# A Helical Minibinder Against Immunity Protein 70

The target was Immunity protein 70 from Lachnospiraceae, possibly a single domain of the full protein.

Target sequence: MELYLAKTLDGMKKYGPIYDLSMEPAERVESYQFGFEENEWLLDNVIDGINAECDTLLDDGDYDFISADKCKALKDYLKKMDKSMIPSEYHEVIQKLIEFSDKAIEYGTGMAIDL

The starting binder had 65 residues and presented two helices to the target.

Starting sequence: RRRRRRRSRERLFLVSFVFRLLRSIFRRLVEAVGEVGGESSPELQDALYKIYRAIKEELRKRLRQ

Predicted structure:
Amino acid sequence: MELYLAKTLDGMKKYGPIYDLSMEPAERVESYQFGFEENEWLLDNVIDGINAECDTLLDDGDYDFISADKCKALKDYLKKMDKSMIPSEYHEVIQKLIEFSDKAIEYGTGMAIDL
Amino acid sequence: RRRRRRRSRERLFLVSFVFRLLRSIFRRLVEAVGEVGGESSPELQDALYKIYRAIKEELRKRLRQ
Repeated sequence: MELYLAKTLDGMKKYGPIYDLSMEPAERVESYQFGFEENEWLLDNVIDGINAECDTLLDDGDYDFISADKCKALKDYLKKMDKSMIPSEYHEVIQKLIEFSDKAIEYGTGMAIDL
Repeated sequence: RRRRRRRSRERLFLVSFVFRLLRSIFRRLVEAVGEVGGESSPELQDALYKIYRAIKEELRKRLRQ
């Protein structure tokens, strides 16, 4: 269960609107691994909002790509979440989602979520 | 949400394997269309993506049951 951030999309094949970042080397893609407990919490509390804001189709054990032009909506959604309603053990994965969305905008690339 | 969202790690691994396989098949189809389709390739790739998304939605319905 990973987040992926493309540092570059140069030389990557596009499949419809999707880049598959999971096979790329660390020079091209930054990754963040999270556990089963974070995965279940995201699925129950966050993923439906991401799908709505980013026009993605994320669910159990699935992968989708979020292009840079959707990452502002992702970041805005995540930052609007009430932090007092987020258990402390999930703050890191939320901060990583925000960090990756910011970096994807900065790089003009995108990110992916693999659940 | 549904109780099946609290499934075992083995089931989640199997579901992830199925979606990785589907994604791999989709990539190969897009590559094949790119080799044959030439300049009409973007329209064909868009159609393949729509089919891929429809299959993905159907699989989710069945895997949630």

The site on the target was largely acidic. Loops and a short strand running from Asp55 to Asp64 lay between a helical surface around Phe36 and a loop bearing Tyr15, Pro17, Ile18 and Asp20.

All structures were computed, and every effect on binding came from an interface calculation rather than an experiment. Each design was made from, and compared with, the best so far, called the working design. Substituted residues always belonged to the binder, and the partners they contacted to the target.

## Design 1

Two substitutions were made in the first helix: phenylalanine 13 to arginine and serine 16 to alanine. Phe13 had no steady partner, while Ser16 lay against the target's Gly61.

The pair scored above the start and became the working design. Ala16 still met Gly61, and Arg13 made no lasting contact. Alanine's preference for helices, or added positive charge near an acidic surface, may have helped.

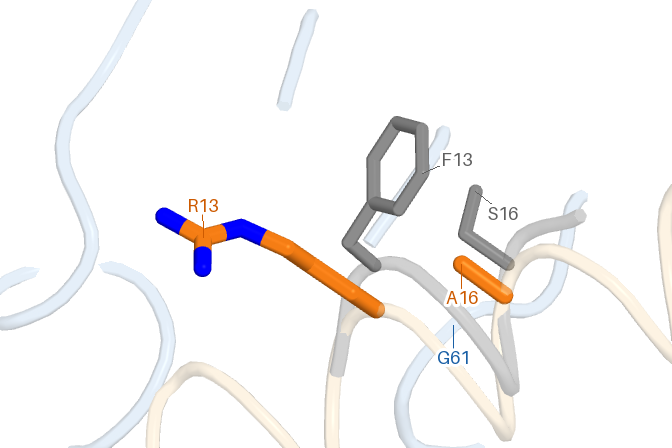
Serine 16 to alanine and phenylalanine 13 to arginine, with old side chains in gray, new ones in orange and the target's Gly61 in blue. The close-ups each come from a single predicted structure, whose polar contacts are dashed; a bond that most other predictions lack is treated as absent in the text.

## Design 2

This design changed phenylalanine 19 to valine, lysine 56 to arginine and arginine 60 to asparagine. Phe19 had rested on the target's Asp62, Lys56 had touched Leu57 and paired with Asp62, and Arg60 had paired with Asp59.

Predicted affinity decreased sharply. No reliable pose emerged, so the responsible substitution could not be identified.

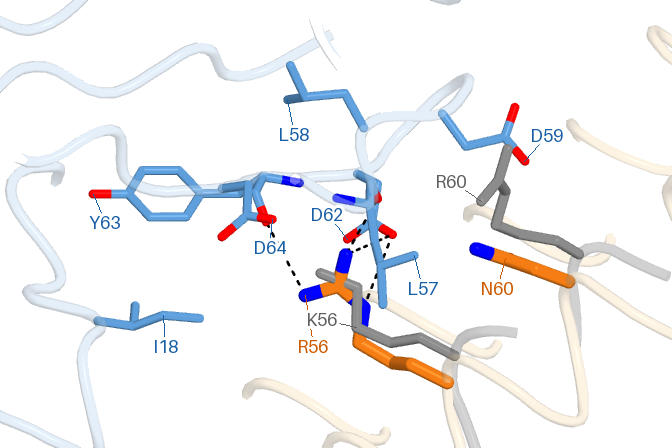
Lysine 56 to arginine and arginine 60 to asparagine, near target Leu57, Asp59 and Asp62.

## Design 3

Lysine 56 to arginine was tried again, now with phenylalanine 19 to histidine and phenylalanine 26 to tyrosine. Lys56 and Phe19 both met the target's Asp62, and Phe26 lay against Tyr15 and Ile18.

Predicted affinity increased, and all three were carried forward. His19 hydrogen-bonded to Asp62, and Tyr26 to the backbone of Tyr15 and Gly16. Arg56 bridged Asp62 and Asp64 and bonded to the backbone of Leu57 and Tyr63. Each offered more hydrogen-bonding groups to a polar surface, so the credit could not be divided. Arg56 alone was thus unlikely to explain design 2.

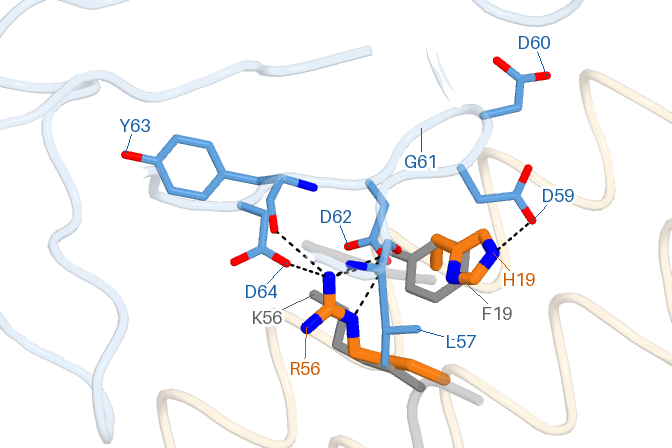
Lysine 56 to arginine and phenylalanine 19 to histidine, beside target Leu57, Asp62 and Asp64.

## Design 4

The substitutions were arginine 9 to leucine, arginine 20 to lysine and arginine 23 to lysine. Arg9 had leaned on the target's Phe36, Arg20 had no steady partner, and Arg23 had paired with Asp62 and touched Tyr63.

The variant scored far below the working design. Leu9 lost Phe36, but Lys23 kept the salt bridge and bonded to the backbone of Tyr63. These modest changes did not explain so large a fall.

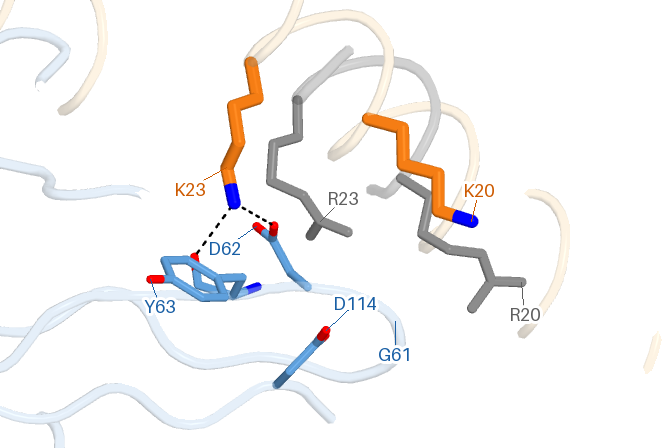
Arginine 23 to lysine and arginine 20 to lysine, near target Gly61, Asp62 and Tyr63.

## Design 5

The second helix received tyrosine 52 to tryptophan and arginine 53 to methionine. Tyr52 had touched the target's Ile18, while Arg53 had paired with Asp55 and lain along Leu57.

A large decrease in predicted affinity followed, and the binder could not be placed with confidence. Methionine could not supply the salt bridge, and tryptophan may have been too bulky.

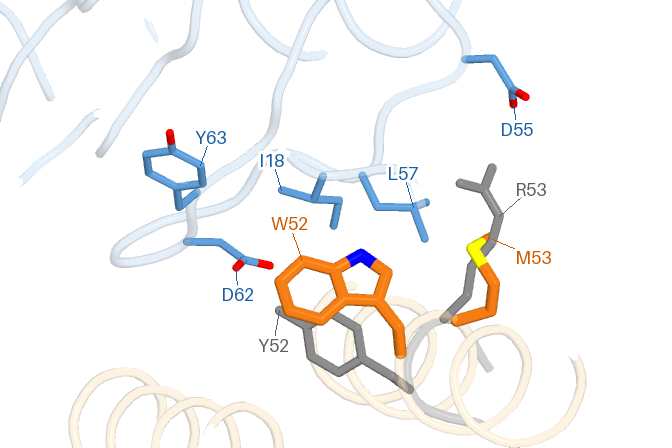
Tyrosine 52 to tryptophan and arginine 53 to methionine, laid onto the earlier pose near target Ile18, Asp55 and Leu57.

## Design 6

This design combined alanine 16 to asparagine with arginine 27 to glutamate. Ala16 had met the target's Gly61, and Arg27 had touched Tyr15 and paired with Asp20.

It scored below the working design. Asn16 still reached Gly61, but Glu27 put a negative charge close to Asp20. Trading attraction for repulsion was a likely cause.

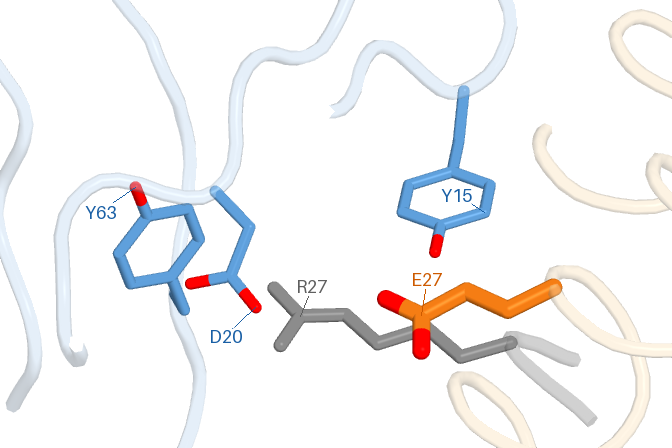
Arginine 27 to glutamate, with target Tyr15, Asp20 and Tyr63.

## Design 7

The changes were arginine 9 to proline and glutamate 31 to aspartate. Arg9 had contacted the target's Phe36, and Glu31 had hydrogen-bonded to Tyr15.

Predicted affinity was essentially unchanged, and neither was kept. Pro9 had no steady partner, while Asp31 formed a salt bridge with the target's Lys13. Either the effects cancelled or both were small.

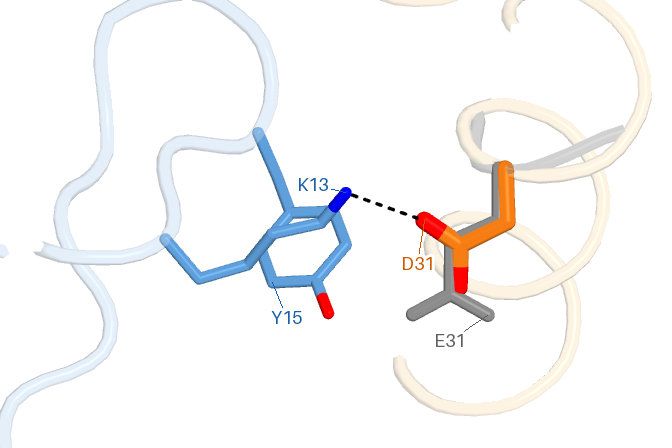
Glutamate 31 to aspartate, with target Lys13 and Tyr15.

## Design 8

Glutamate 31 to aspartate was paired with leucine 12 to arginine. Glu31 had bonded to the target's Tyr15, and Leu12 had rested against Asp60.

This combination scored above the working design and replaced it. Asp31 again found Lys13, and Arg12 formed salt bridges with Glu40, Asp44 and Asp60. The binder's Arg9 also engaged Glu37 and Glu40. A positive charge in this acidic cluster was the likelier source of the gain, although Arg12 was never tested alone.

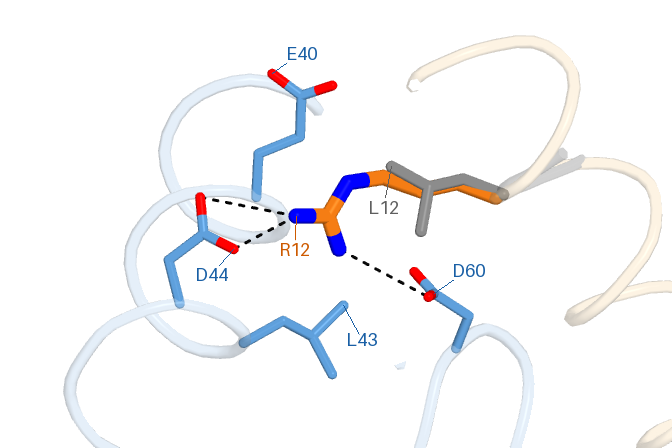
Leucine 12 to arginine, among target Glu40, Leu43, Asp44 and Asp60.

## Design 9

Three substitutions were combined: arginine 20 to isoleucine, tyrosine 49 to tryptophan and arginine 56 to methionine. Arg20 had touched the target's Gly61, Tyr49 had covered Pro17 and Ile18, and Arg56 had bridged Asp62 and Asp64.

Predicted affinity decreased. Ile20 and Trp49 kept their predecessors' partners, whereas Met56 only grazed Leu57 and Asp62. The missing salt bridges probably mattered most.

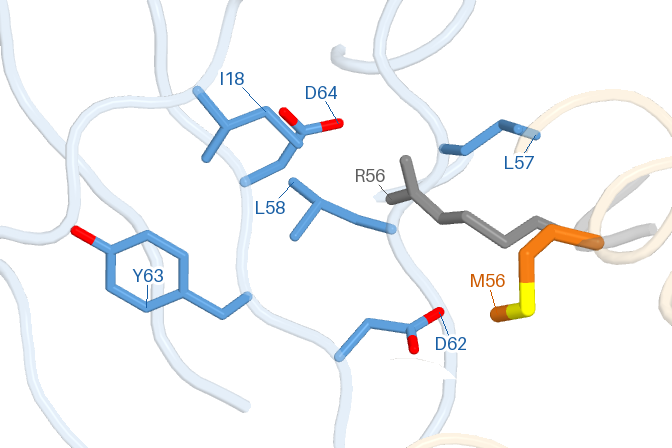
Arginine 56 to methionine, near target Leu57, Asp62 and Asp64.

## Design 10

This design changed arginine 27 to glycine and arginine 56 to asparagine. Arg27 had paired with the target's Asp20, and Arg56 with Asp62 and Asp64.

The result scored well below the working design. Gly27 scarcely reached Tyr15, and Asn56 touched Leu57 and hydrogen-bonded to Asp62. Losing charge pairs on both helices plausibly caused the large drop, and glycine may also have loosened its helix.

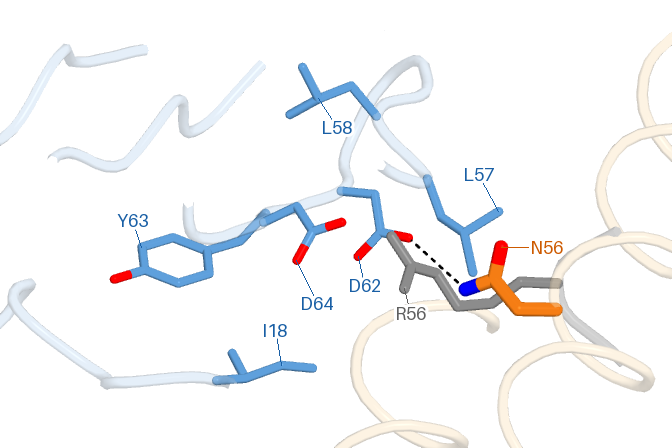
Arginine 56 to asparagine, near target Leu57, Asp62 and Asp64.

## Design 11

The substitutions were serine 8 to threonine, valine 30 to isoleucine and glutamate 57 to leucine. Ser8 had no steady partner, Val30 lay on the target's Tyr15, and Glu57 brushed the target's Leu57.

The design scored about level with the working design, which was retained. Thr8 remained unengaged, Ile30 kept Tyr15, and the new leucine packed against the target's Leu57. Extra nonpolar bulk here apparently added little.

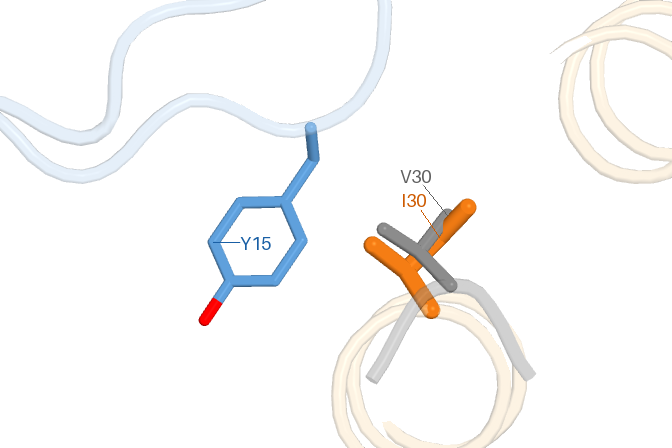
Valine 30 to isoleucine, beside target Tyr15.

## Design 12

Histidine 19 to glutamine was combined with arginine 56 to tyrosine and arginine 64 to alanine. His19 had hydrogen-bonded to the target's Asp59 and Asp62, Arg56 had bridged Asp62 and Asp64, and Arg64 had paired with Asp48.

Predicted affinity decreased steeply, with no dependable pose. Altering three partners of the target's aspartates at once may have undermined the interface.

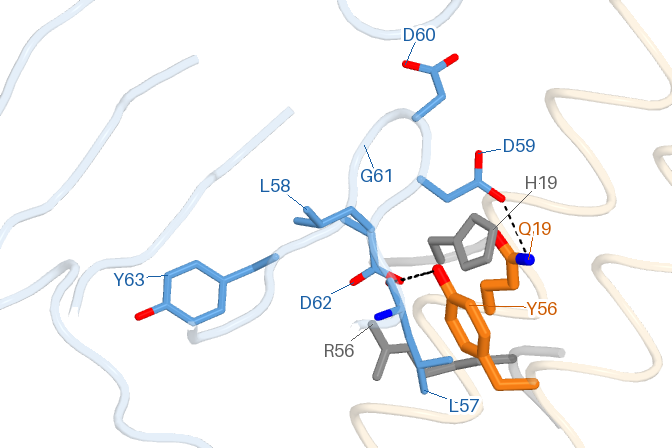
Arginine 56 to tyrosine and histidine 19 to glutamine, near target Leu57, Asp59 and Asp62.

## Design 13

The changes were arginine 20 to valine and arginine 53 to glycine. Arg20 had touched the target's Gly61, while Arg53 had held Asp55 by both side chain and backbone and lain along Leu57.

The pair scored below the working design. Val20 and Gly53 made only glancing contacts with Gly61 and Leu57, respectively. Losing Asp55 was a plausible cause, as was the poor helix-forming tendency of glycine.

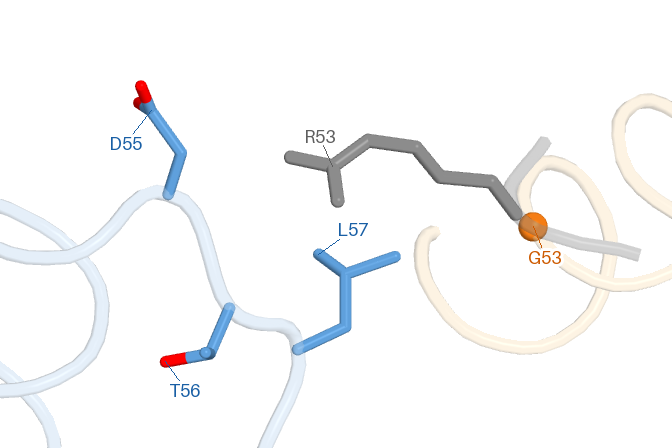
Arginine 53 to glycine, with target Asp55, Thr56 and Leu57.

## Design 14

This design changed valine 15 to leucine and arginine 20 to serine. Val15 had met the target's Asp60, and Arg20 its Gly61.

Predicted affinity held roughly steady, and the working design stood. Leu15 kept Asp60, while Ser20 had no lasting contact. Arg20 therefore seemed dispensable, which pointed to the accompanying substitutions in designs 9 and 13.

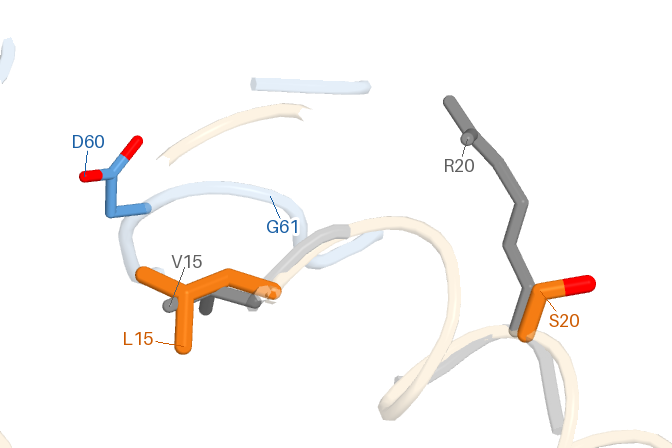
Valine 15 to leucine and arginine 20 to serine near target Asp60 and Gly61, with the old binder laid onto the new pose.

## Design 15

Alanine 16 to asparagine was paired with arginine 53 to tyrosine. Ala16 now lay against the target's Asp60, and Arg53 held Asp55 and touched Leu57.

A decrease in predicted affinity resulted, although Asn16 gained a hydrogen bond to Asp60. Tyr53 kept Leu57 but lost Asp55, and the binder's Arg9 lost its partners. Packing alone seemed not to replace the charge at position 53, though Asn16 may have shared the cost.

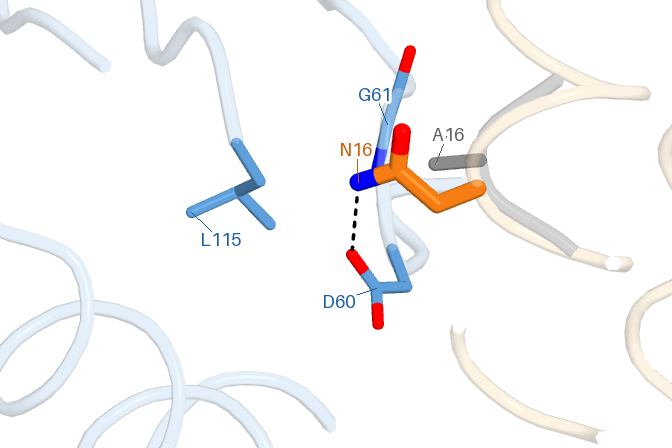
Alanine 16 to asparagine, with target Asp60, Gly61 and Leu115.

## Design 16

The substitutions were arginine 27 to lysine and arginine 64 to methionine. Arg27 had touched the target's Tyr15 and paired with Asp20, and Arg64 had paired with Asp48.

This variant scored below the working design. Lys27 preserved both partners, but Met64 had none. The lost Asp48 bridge may have been responsible, along with bridges lost from the binder's Arg23 to Asp62 and Arg56 to Asp64.

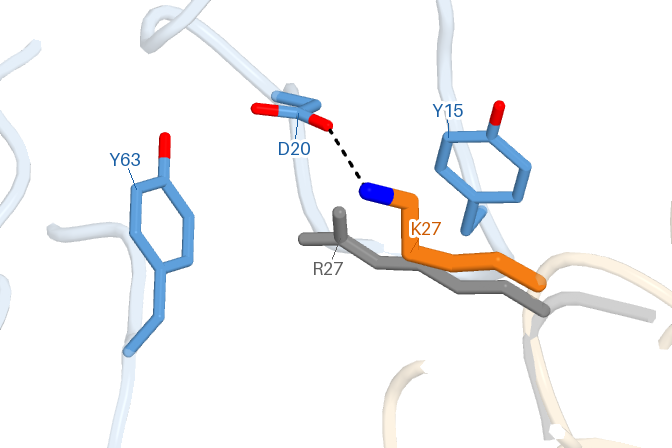
Arginine 27 to lysine, with target Tyr15, Asp20 and Tyr63.

## What the Target Favored

Design 8 was the best overall, scoring far above the start with a confidently predicted interface. It carried Arg12, Arg13, Ala16, His19, Tyr26, Asp31 and Arg56.

Final sequence: RRRRRRRSRERRRLVAFVHRLLRSIYRRLVDAVGEVGGESSPELQDALYKIYRAIREELRKRLRQ

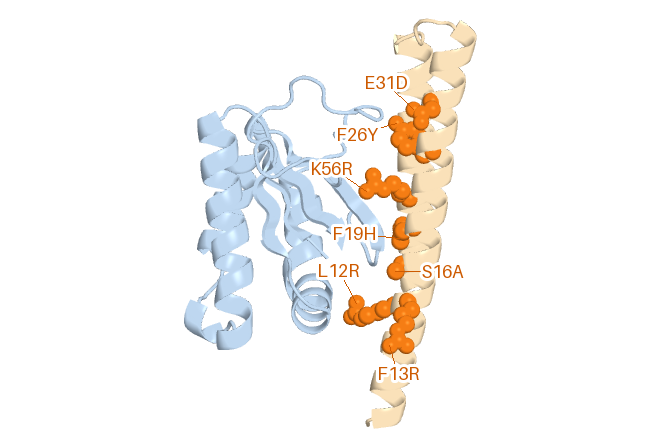
The final complex, with the target in pale blue, the binder in pale orange and side chains that differ from the start as orange spheres.

The predictions favored long, positively charged side chains facing the target's acids. On the first helix, Arg12 met Glu40, Asp44 and Asp60, Arg23 met Asp62, and Arg27 met Asp20. On the second, Arg53 met Asp55, Arg56 met Asp62 and Asp64, and Arg60 and Arg64 met Asp48. Arg53 and Arg56 also laid their nonpolar stems against the target's Leu57.

Polar rings appeared to suit binder positions 19 and 26, where they hydrogen-bonded to aspartates and loop backbone, respectively. Val30 and Tyr49 supplied packing against the target's Tyr15, Pro17 and Ile18. Small alanine suited position 16, while positions 8, 15, 20, 30 and 57 seemed to tolerate some change.

The predictions argued against an acid facing the target's Asp20 and against neutral residues at binder positions 27, 53, 56, 60 and 64. Because substitutions always came in groups, these preferences remained inferences, best supported at 27, 53 and 56, where several different replacements each accompanied a decrease in predicted affinity.